Side-chain changes in a minibinder against a calcineurin-like phosphoesterase domain

The starting design is a helical minibinder of 76 residues, modelled against a calcineurin-like phosphoesterase domain-containing protein from Pseudomonadota. Nothing here is measured in a laboratory: both the structures and the effects of changes are computed.

Target: MKIQLLSDTHGSPYTLHPEADVIAHAGDFGNGLAAMRQFQAACNEAGKPYVFVLGNHDYYHENMSDVRLKLRNEPYLRAGKTVQIDGRTFVGGTLFSNFRQHQVSAEQFEQNCNLAQVSVADFAYIFDYLPNSQNERRITPEDYVRLYNEEWAWIRRFRGAADTIVLTHFPPNAACTAPQFAESPLNPYFVNDVDLTGFAYWFAGHTHTAMDANIQGCRVVINPLGYPDEIGRNGYRDGCLIEV

Starting design: NEKEEELKELIEIIFRALRGFGNPYDMHEALIELAKHASEEEIKKAVEAVGKEKGLSKEEVEEFYKKVMKLMKEIK

Here is the predicted structure of the unmutated complex.
Amino acid sequence: MKIQLLSDTHGSPYTLHPEADVIAHAGDFGNGLAAMRQFQAACNEAGKPYVFVLGNHDYYHENMSDVRLKLRNEPYLRAGKTVQIDGRTFVGGTLFSNFRQHQVSAEQFEQNCNLAQVSVADFAYIFDYLPNSQNERRITPEDYVRLYNEEWAWIRRFRGAADTIVLTHFPPNAACTAPQFAESPLNPYFVNDVDLTGFAYWFAGHTHTAMDANIQGCRVVINPLGYPDEIGRNGYRDGCLIEV
Amino acid sequence: NEKEEELKELIEIIFRALRGFGNPYDMHEALIELAKHASEEEIKKAVEAVGKEKGLSKEEVEEFYKKVMKLMKEIK
């Protein structure tokens, strides 16, 4: 099976490869859902099966619970969802961030959350409902931890499944960090620290730095187009095919 | 001059990230560079220059300046 991987397209043009059996998009189609709908239309026009996750930007100016309900019957990967294509199982989700909650002191965890709260636009533009209410509020780093726990609890069930491909927006492992940002205090927001042992393939986005590496026996691939002013600088390969 | 252009570039990075069109890694590094090398007056001039280029109102420029200064204190 030949999978075309792309992510972080942010409304910029890309090509659908004629030899792709499946198009996999690791999220951040644009701000809000409109660019994701354009992606669906392009795949349908080309007669290409597709699977996707949403990135943080796809939720901008949206209510997260409303989006999840709206997309429930789509090939949108999230906790509790599998998609089967030609003998391969696709699982995933946005993954979000756990901010190293169980790896650092409570004080350091709080600092990680506070830095993200003030530094990352997600927490200004993404909304959800208060519990048992129709009133909206801005999403918080604590919501990201809850969502991470839900999505990881689902994904980890597929450890050891050789026919399974994992697709997330947030990268799974600290080795996905670009070298120039190795010491950034934002890394607990950007990448998680999942043990990848027993996973065969994991595709992701979010960092805007391309990679194709073996991490703990797992092939991890990130193929991000980037913002319009980043085009040509991220290592993006248009029509990137991964044979699985 | 060269410093003024460099400060405008840093302010542009912060502007894009705060609007959801830029990389938070780059914004954090830009804030560190401003804190090391720029006076409040130099930052205010750069914010005004970027605000003019982006078509911001006087109120929007002042709010943007206040946000930059607040973020610089908070990244310590």

The binder's first helix and the loop after it form a salt bridge from Arg16 to target Asp229, and backbone hydrogen bonds from Leu18, Gly20 and Gly22 to target Tyr125, His57 and Tyr227, respectively. From helix 2, Pro24, Tyr25, Met27 and His28 lie across a surface that includes target Ser119, Phe181, Leu186 and Phe190, while Asp26 sits near the like charge of target Glu230. Helix 4 meets target Val118. Each mutant is made from, and compared with, the current lead, initially this design.

1. The first mutant changes Leu71 to Ile in helix 4, where the leucine rests against target Val118. The change is computed to be favorable, and the mutant becomes the current lead. Isoleucine keeps that contact, and binder Lys67 and Lys70 now reach Val118 too, although Leu18 loses its hydrogen bond to target Tyr125. The differently branched side chain may seat helix 4 better.

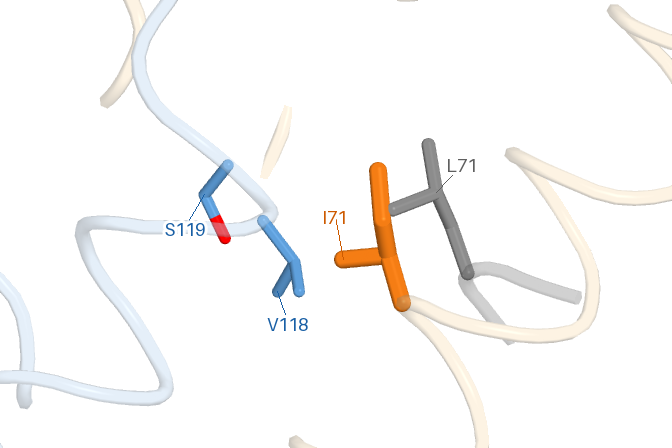
Leu71 to Ile beside target Val118 and Ser119, with the old side chain gray, the new one orange and target residues blue. These views use one predicted model apiece and draw its polar contacts as dashes; only those that persist from model to model count as bonds in the text.

2. Glu29 to Pro replaces a helix 2 residue that leans on target Phe181. The mutant scores level with the current lead and is not kept. Proline makes no lasting contact, suggesting that the glutamate's contribution is small.

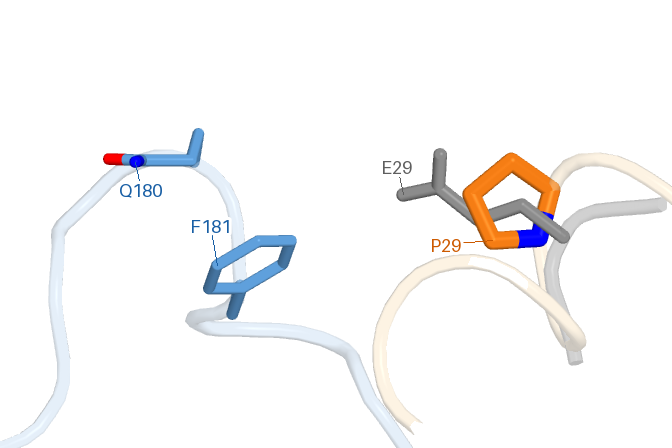
Glu29 to Pro, with target Gln180 and Phe181.

3. Asn23 to Lys alters the loop before helix 2, where asparagine lightly brushes target Phe190, Thr207, His208, Tyr227 and Glu230. The result is a large predicted loss. Lysine lies against Glu230 without forming a salt bridge, and binder Lys67 loses its hydrogen bond to target Val118. Despite the complementary charge, the longer side chain may fit this enclosed spot poorly.

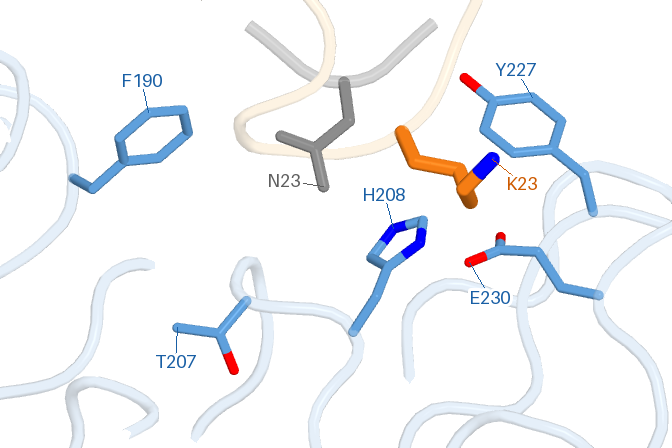
Asn23 to Lys among target Phe190, Thr207, His208, Tyr227 and Glu230.

4. In helix 4, Lys67 to Arg changes a residue that packs against target Val118 and hydrogen bonds to its backbone. The computed effect is neutral, so lysine stays. Arginine, another long hydrogen-bond donor, preserves the bond, which seems to matter more than the packing it gives up.

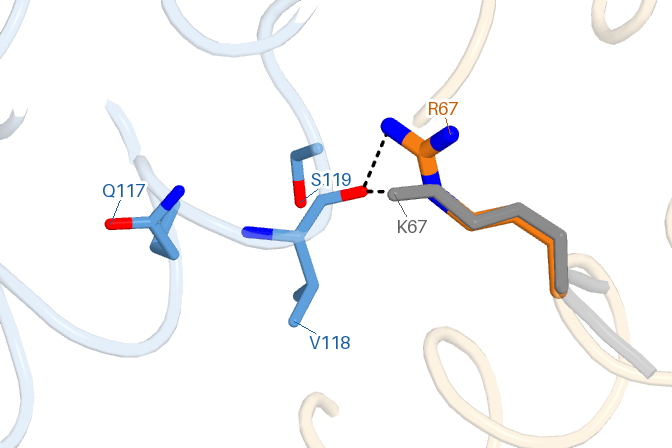
Lys67 to Arg near target Gln117, Val118 and Ser119.

5. Pro24 to Tyr falls at the start of helix 2, where proline sits on target Phe190. This mutant scores far below the current lead. Tyrosine retains that contact, adds target Val120, and hydrogen bonds to target Tyr60 and the Ala121 backbone. These additions do not explain the loss; perhaps compact, rigid proline starts the helix and fits the site better than a bulky ring.

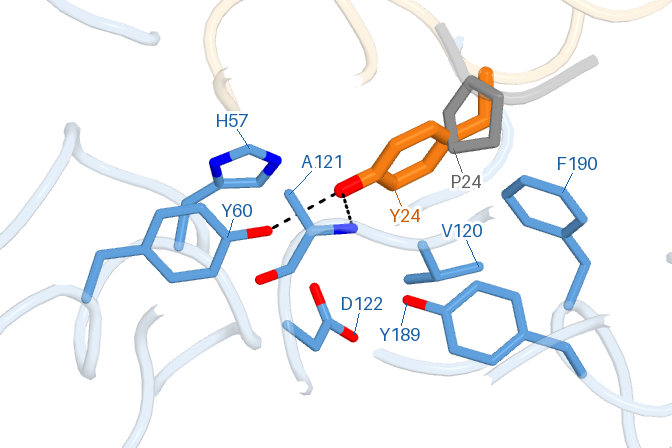
Pro24 to Tyr, with target residues including Tyr60, Val120, Ala121 and Phe190.

6. Tyr25 to Arg replaces a helix 2 residue that nestles among target Phe181, Ser184, Leu186 and Phe190 and hydrogen bonds to target Asn187. Neither gain nor loss is predicted, and tyrosine is retained. Arginine reproduces all these contacts, probably because its long stem and flat, polar tip can stand in for the ring and hydroxyl.

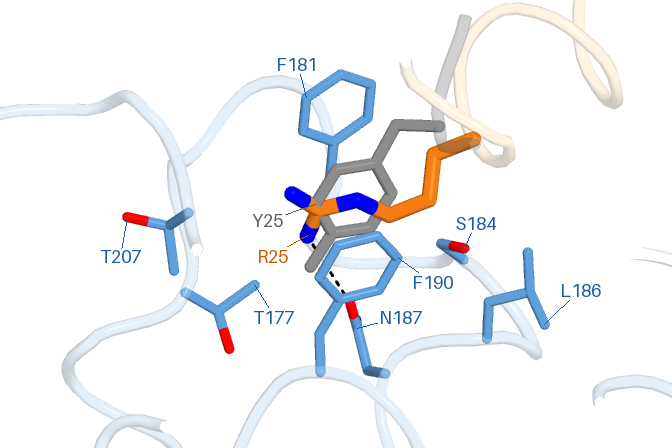
Tyr25 to Arg among target Phe181, Ser184, Leu186, Asn187 and Phe190.

7. Lys67 to Ile changes the helix 4 residue that touches target Val118 and bonds to its backbone. It is computed to be strongly unfavorable. Isoleucine has no stable contact with the target, and binder Lys70 also leaves Val118. Since arginine is tolerated, the position appears to need reach and a polar tip, both of which isoleucine lacks.

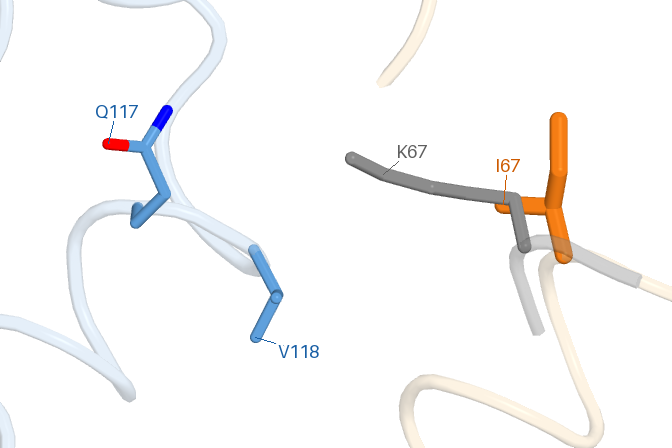
Lys67 to Ile near target Gln117 and Val118.

8. Further along helix 4, Glu74 to Met replaces an acidic residue lying against target Val118. A predicted gain makes this mutant the current lead. Methionine spans target Asn114, Leu115 and Val118, while binder His28 picks up target Leu115 and Ser119. A flexible nonpolar chain plausibly suits this largely hydrophobic patch better than a carboxylate.

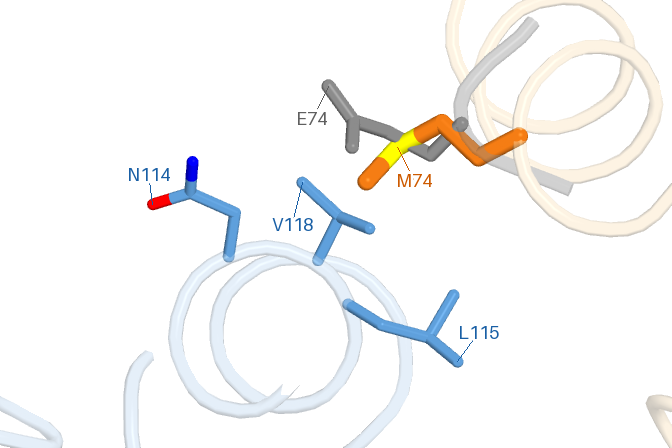
Glu74 to Met, with target Asn114, Leu115 and Val118.

9. His28 to Met alters a helix 2 residue that now contacts target Leu115, Ser119 and Leu186, with a hydrogen bond to the serine. The mutant scores above the current lead and replaces it. Methionine settles on target Pro185 and Leu186, while binder Leu18 and Ile71 move against Ser119. Nonpolar packing apparently outweighs the lost hydrogen bond.

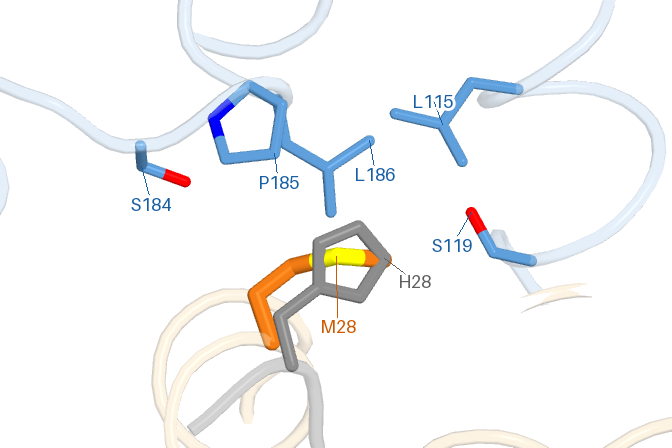
His28 to Met, with target Leu115, Ser119, Pro185 and Leu186.

10. Phe21 to Glu changes a loop residue that only grazes target Asn31 and Tyr227. The prediction is essentially unchanged, and the current lead stands. Glutamate still skims Tyr227, and binder Gly20 loses a backbone hydrogen bond to Asn31. Neither the ring nor that bond seems essential.

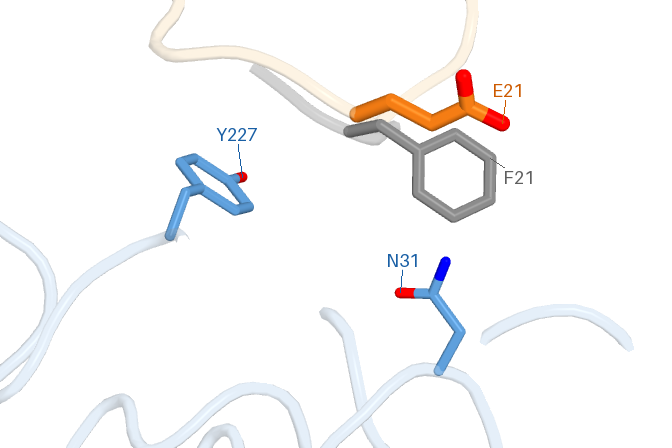
Phe21 to Glu near target Asn31 and Tyr227.

11. In helix 1, Ala17 to Arg enlarges a residue in faint contact with target Ala121. A large predicted loss follows. Arginine finds no consistent partner, binder Arg16 loses its salt bridge to target Asp229, and Gly20 loses its bonds to target Asn31 and His57. The added bulk probably displaces the helix end and the loop.

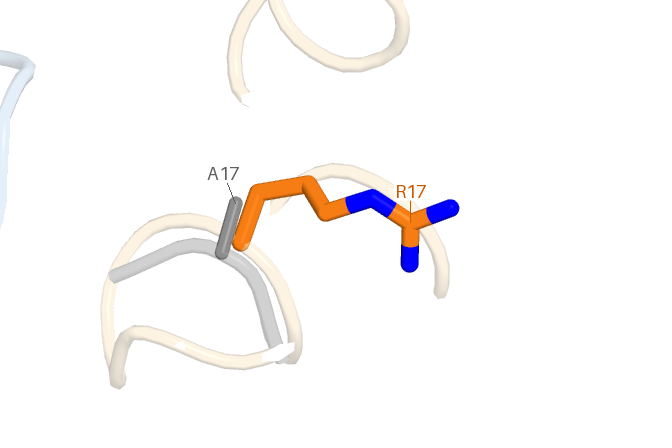
Ala17 to Arg, with no target residue close enough to be drawn.

12. Phe21 to His puts a different ring at the loop position bordering target Asn31 and Tyr227. This mutant scores on a par with the current lead and is set aside. Histidine touches both just as lightly, consistent with a side chain that contributes little.

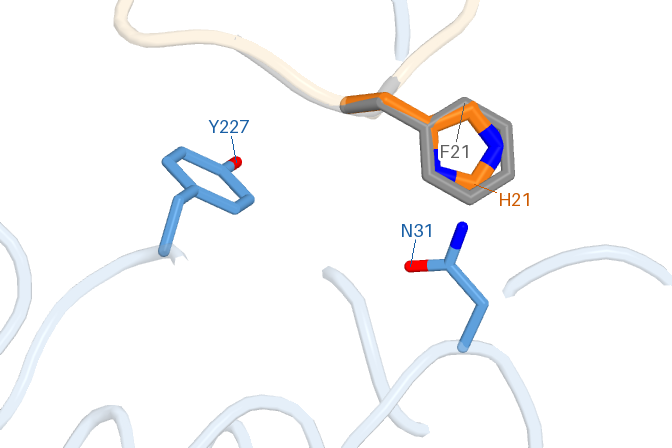
Phe21 to His near target Asn31 and Tyr227.

13. Lys70 to Ala shortens a helix 4 residue resting on target Val118. The change is computed to be neutral and is not adopted. The contact disappears, but binder Ile71 and Met74 may cover the valine well enough.

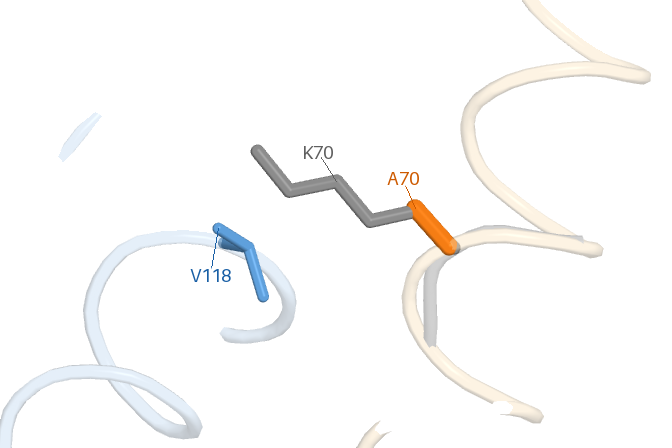
Lys70 to Ala, with target Val118.

14. At the end of helix 1, Arg19 to Tyr replaces a residue on the fringe of target Ala121 and Tyr125. No real difference is predicted, so arginine remains. Tyrosine merely brushes Tyr125, suggesting a peripheral position. Binder Lys67 also loses its hydrogen bond, so that bond alone may not explain the cost of isoleucine there.

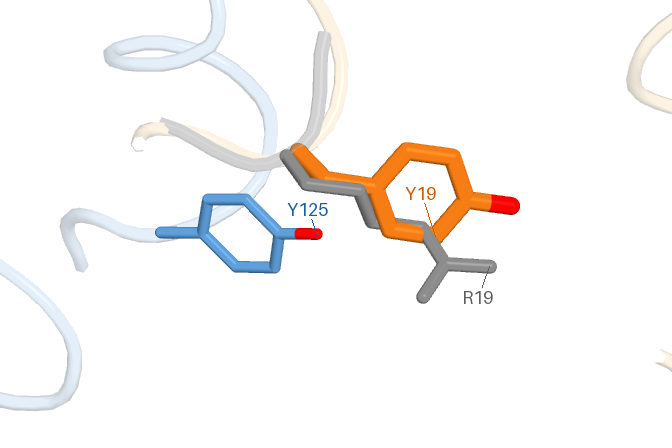
Arg19 to Tyr beside target Tyr125.

15. Lys70 to Tyr introduces a ring where the helix 4 lysine meets target Val118. The mutant scores alongside the current lead, which is retained. Tyrosine keeps the contact, but with alanine equally acceptable, packing from here seems to add little.

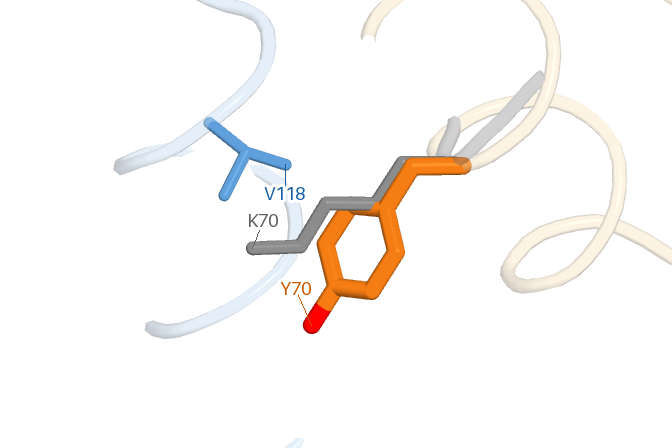
Lys70 to Tyr, with target Val118.

16. Lys67 to Arg is now made with both new methionines present, where lysine only hydrogen bonds to the target Val118 backbone. The computed effect is again neutral, and lysine stays. Arginine holds the bond and adds packing on Val118, while binder Met28 slips off target Pro185. The two basic residues appear interchangeable.

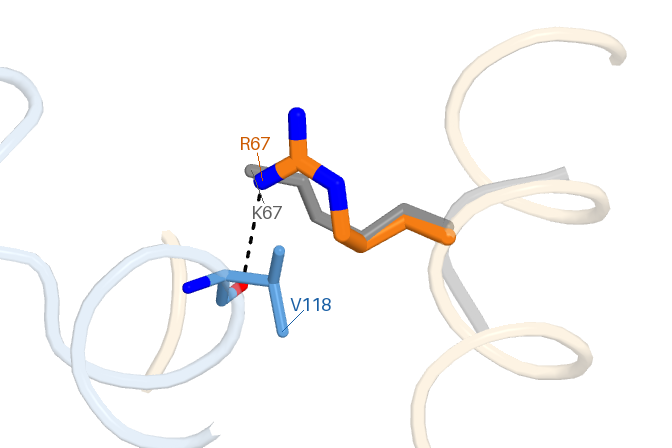
Lys67 to Arg beside target Val118.

17. Arg19 to Ser trims the helix 1 residue that skirts target Ala121 and Tyr125. Predicted to make no appreciable difference, it is not carried forward. Serine stays marginally in touch with Tyr125, so neither size nor charge seems important here.

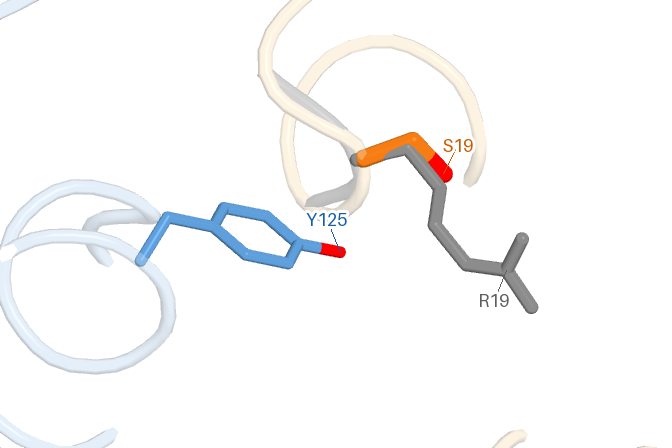
Arg19 to Ser beside target Tyr125.

18. Glu29 to Arg reverses the charge of the helix 2 residue against target Phe181. The mutant scores about even with the current lead and is not kept. Arginine makes the same contact, which, with the proline result, points to a permissive position.

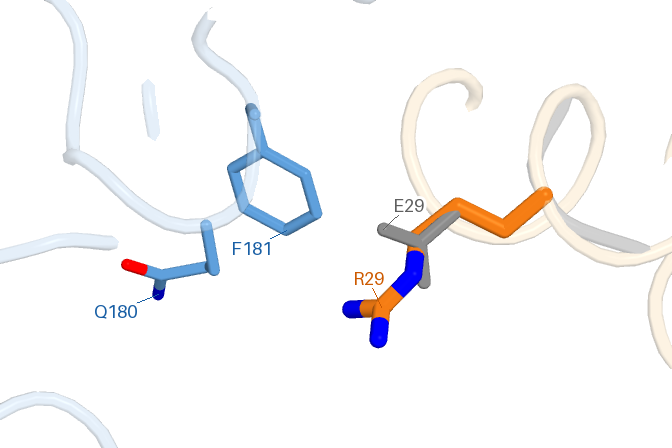
Glu29 to Arg, with target Gln180 and Phe181.

The best design overall is the ninth mutant, which combines Leu71 to Ile, Glu74 to Met and His28 to Met. It scores far above the starting design, and its interface is predicted with confidence.

Final design: NEKEEELKELIEIIFRALRGFGNPYDMMEALIELAKHASEEEIKKAVEAVGKEKGLSKEEVEEFYKKVMKIMKMIK

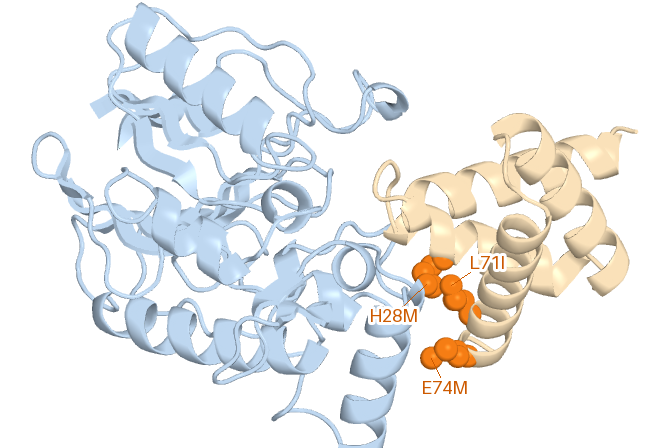
The final complex, with the target pale blue, the binder pale orange and the side chains that differ from the start as orange spheres.

Against this target, the predictions favor well-fitted nonpolar side chains at two neighboring patches: binder Ile71 and Met74 over the target helix bearing Leu115 and Val118, and binder Met28 on target Pro185 and Leu186. Binder position 67 is best served by a long donor, lysine or arginine, able to reach the Val118 backbone. At binder position 25, tyrosine or arginine can pack between target Phe181 and Phe190 while bonding to Asn187.

The predictions also favor preserving the binder's Arg16 salt bridge and the backbone bonds of Gly20 and Gly22, although these residues are never changed directly. Nearby, they favor compact residues: Ala17, Pro24 on target Phe190, and Asn23, which in the final design hydrogen bonds to target Glu230. Binder positions 19, 21, 29 and 70 accept every substitution tried. The changes to avoid are added bulk at 17, 23 or 24, even when it brings new contacts or an opposite charge, and a short nonpolar residue at 67.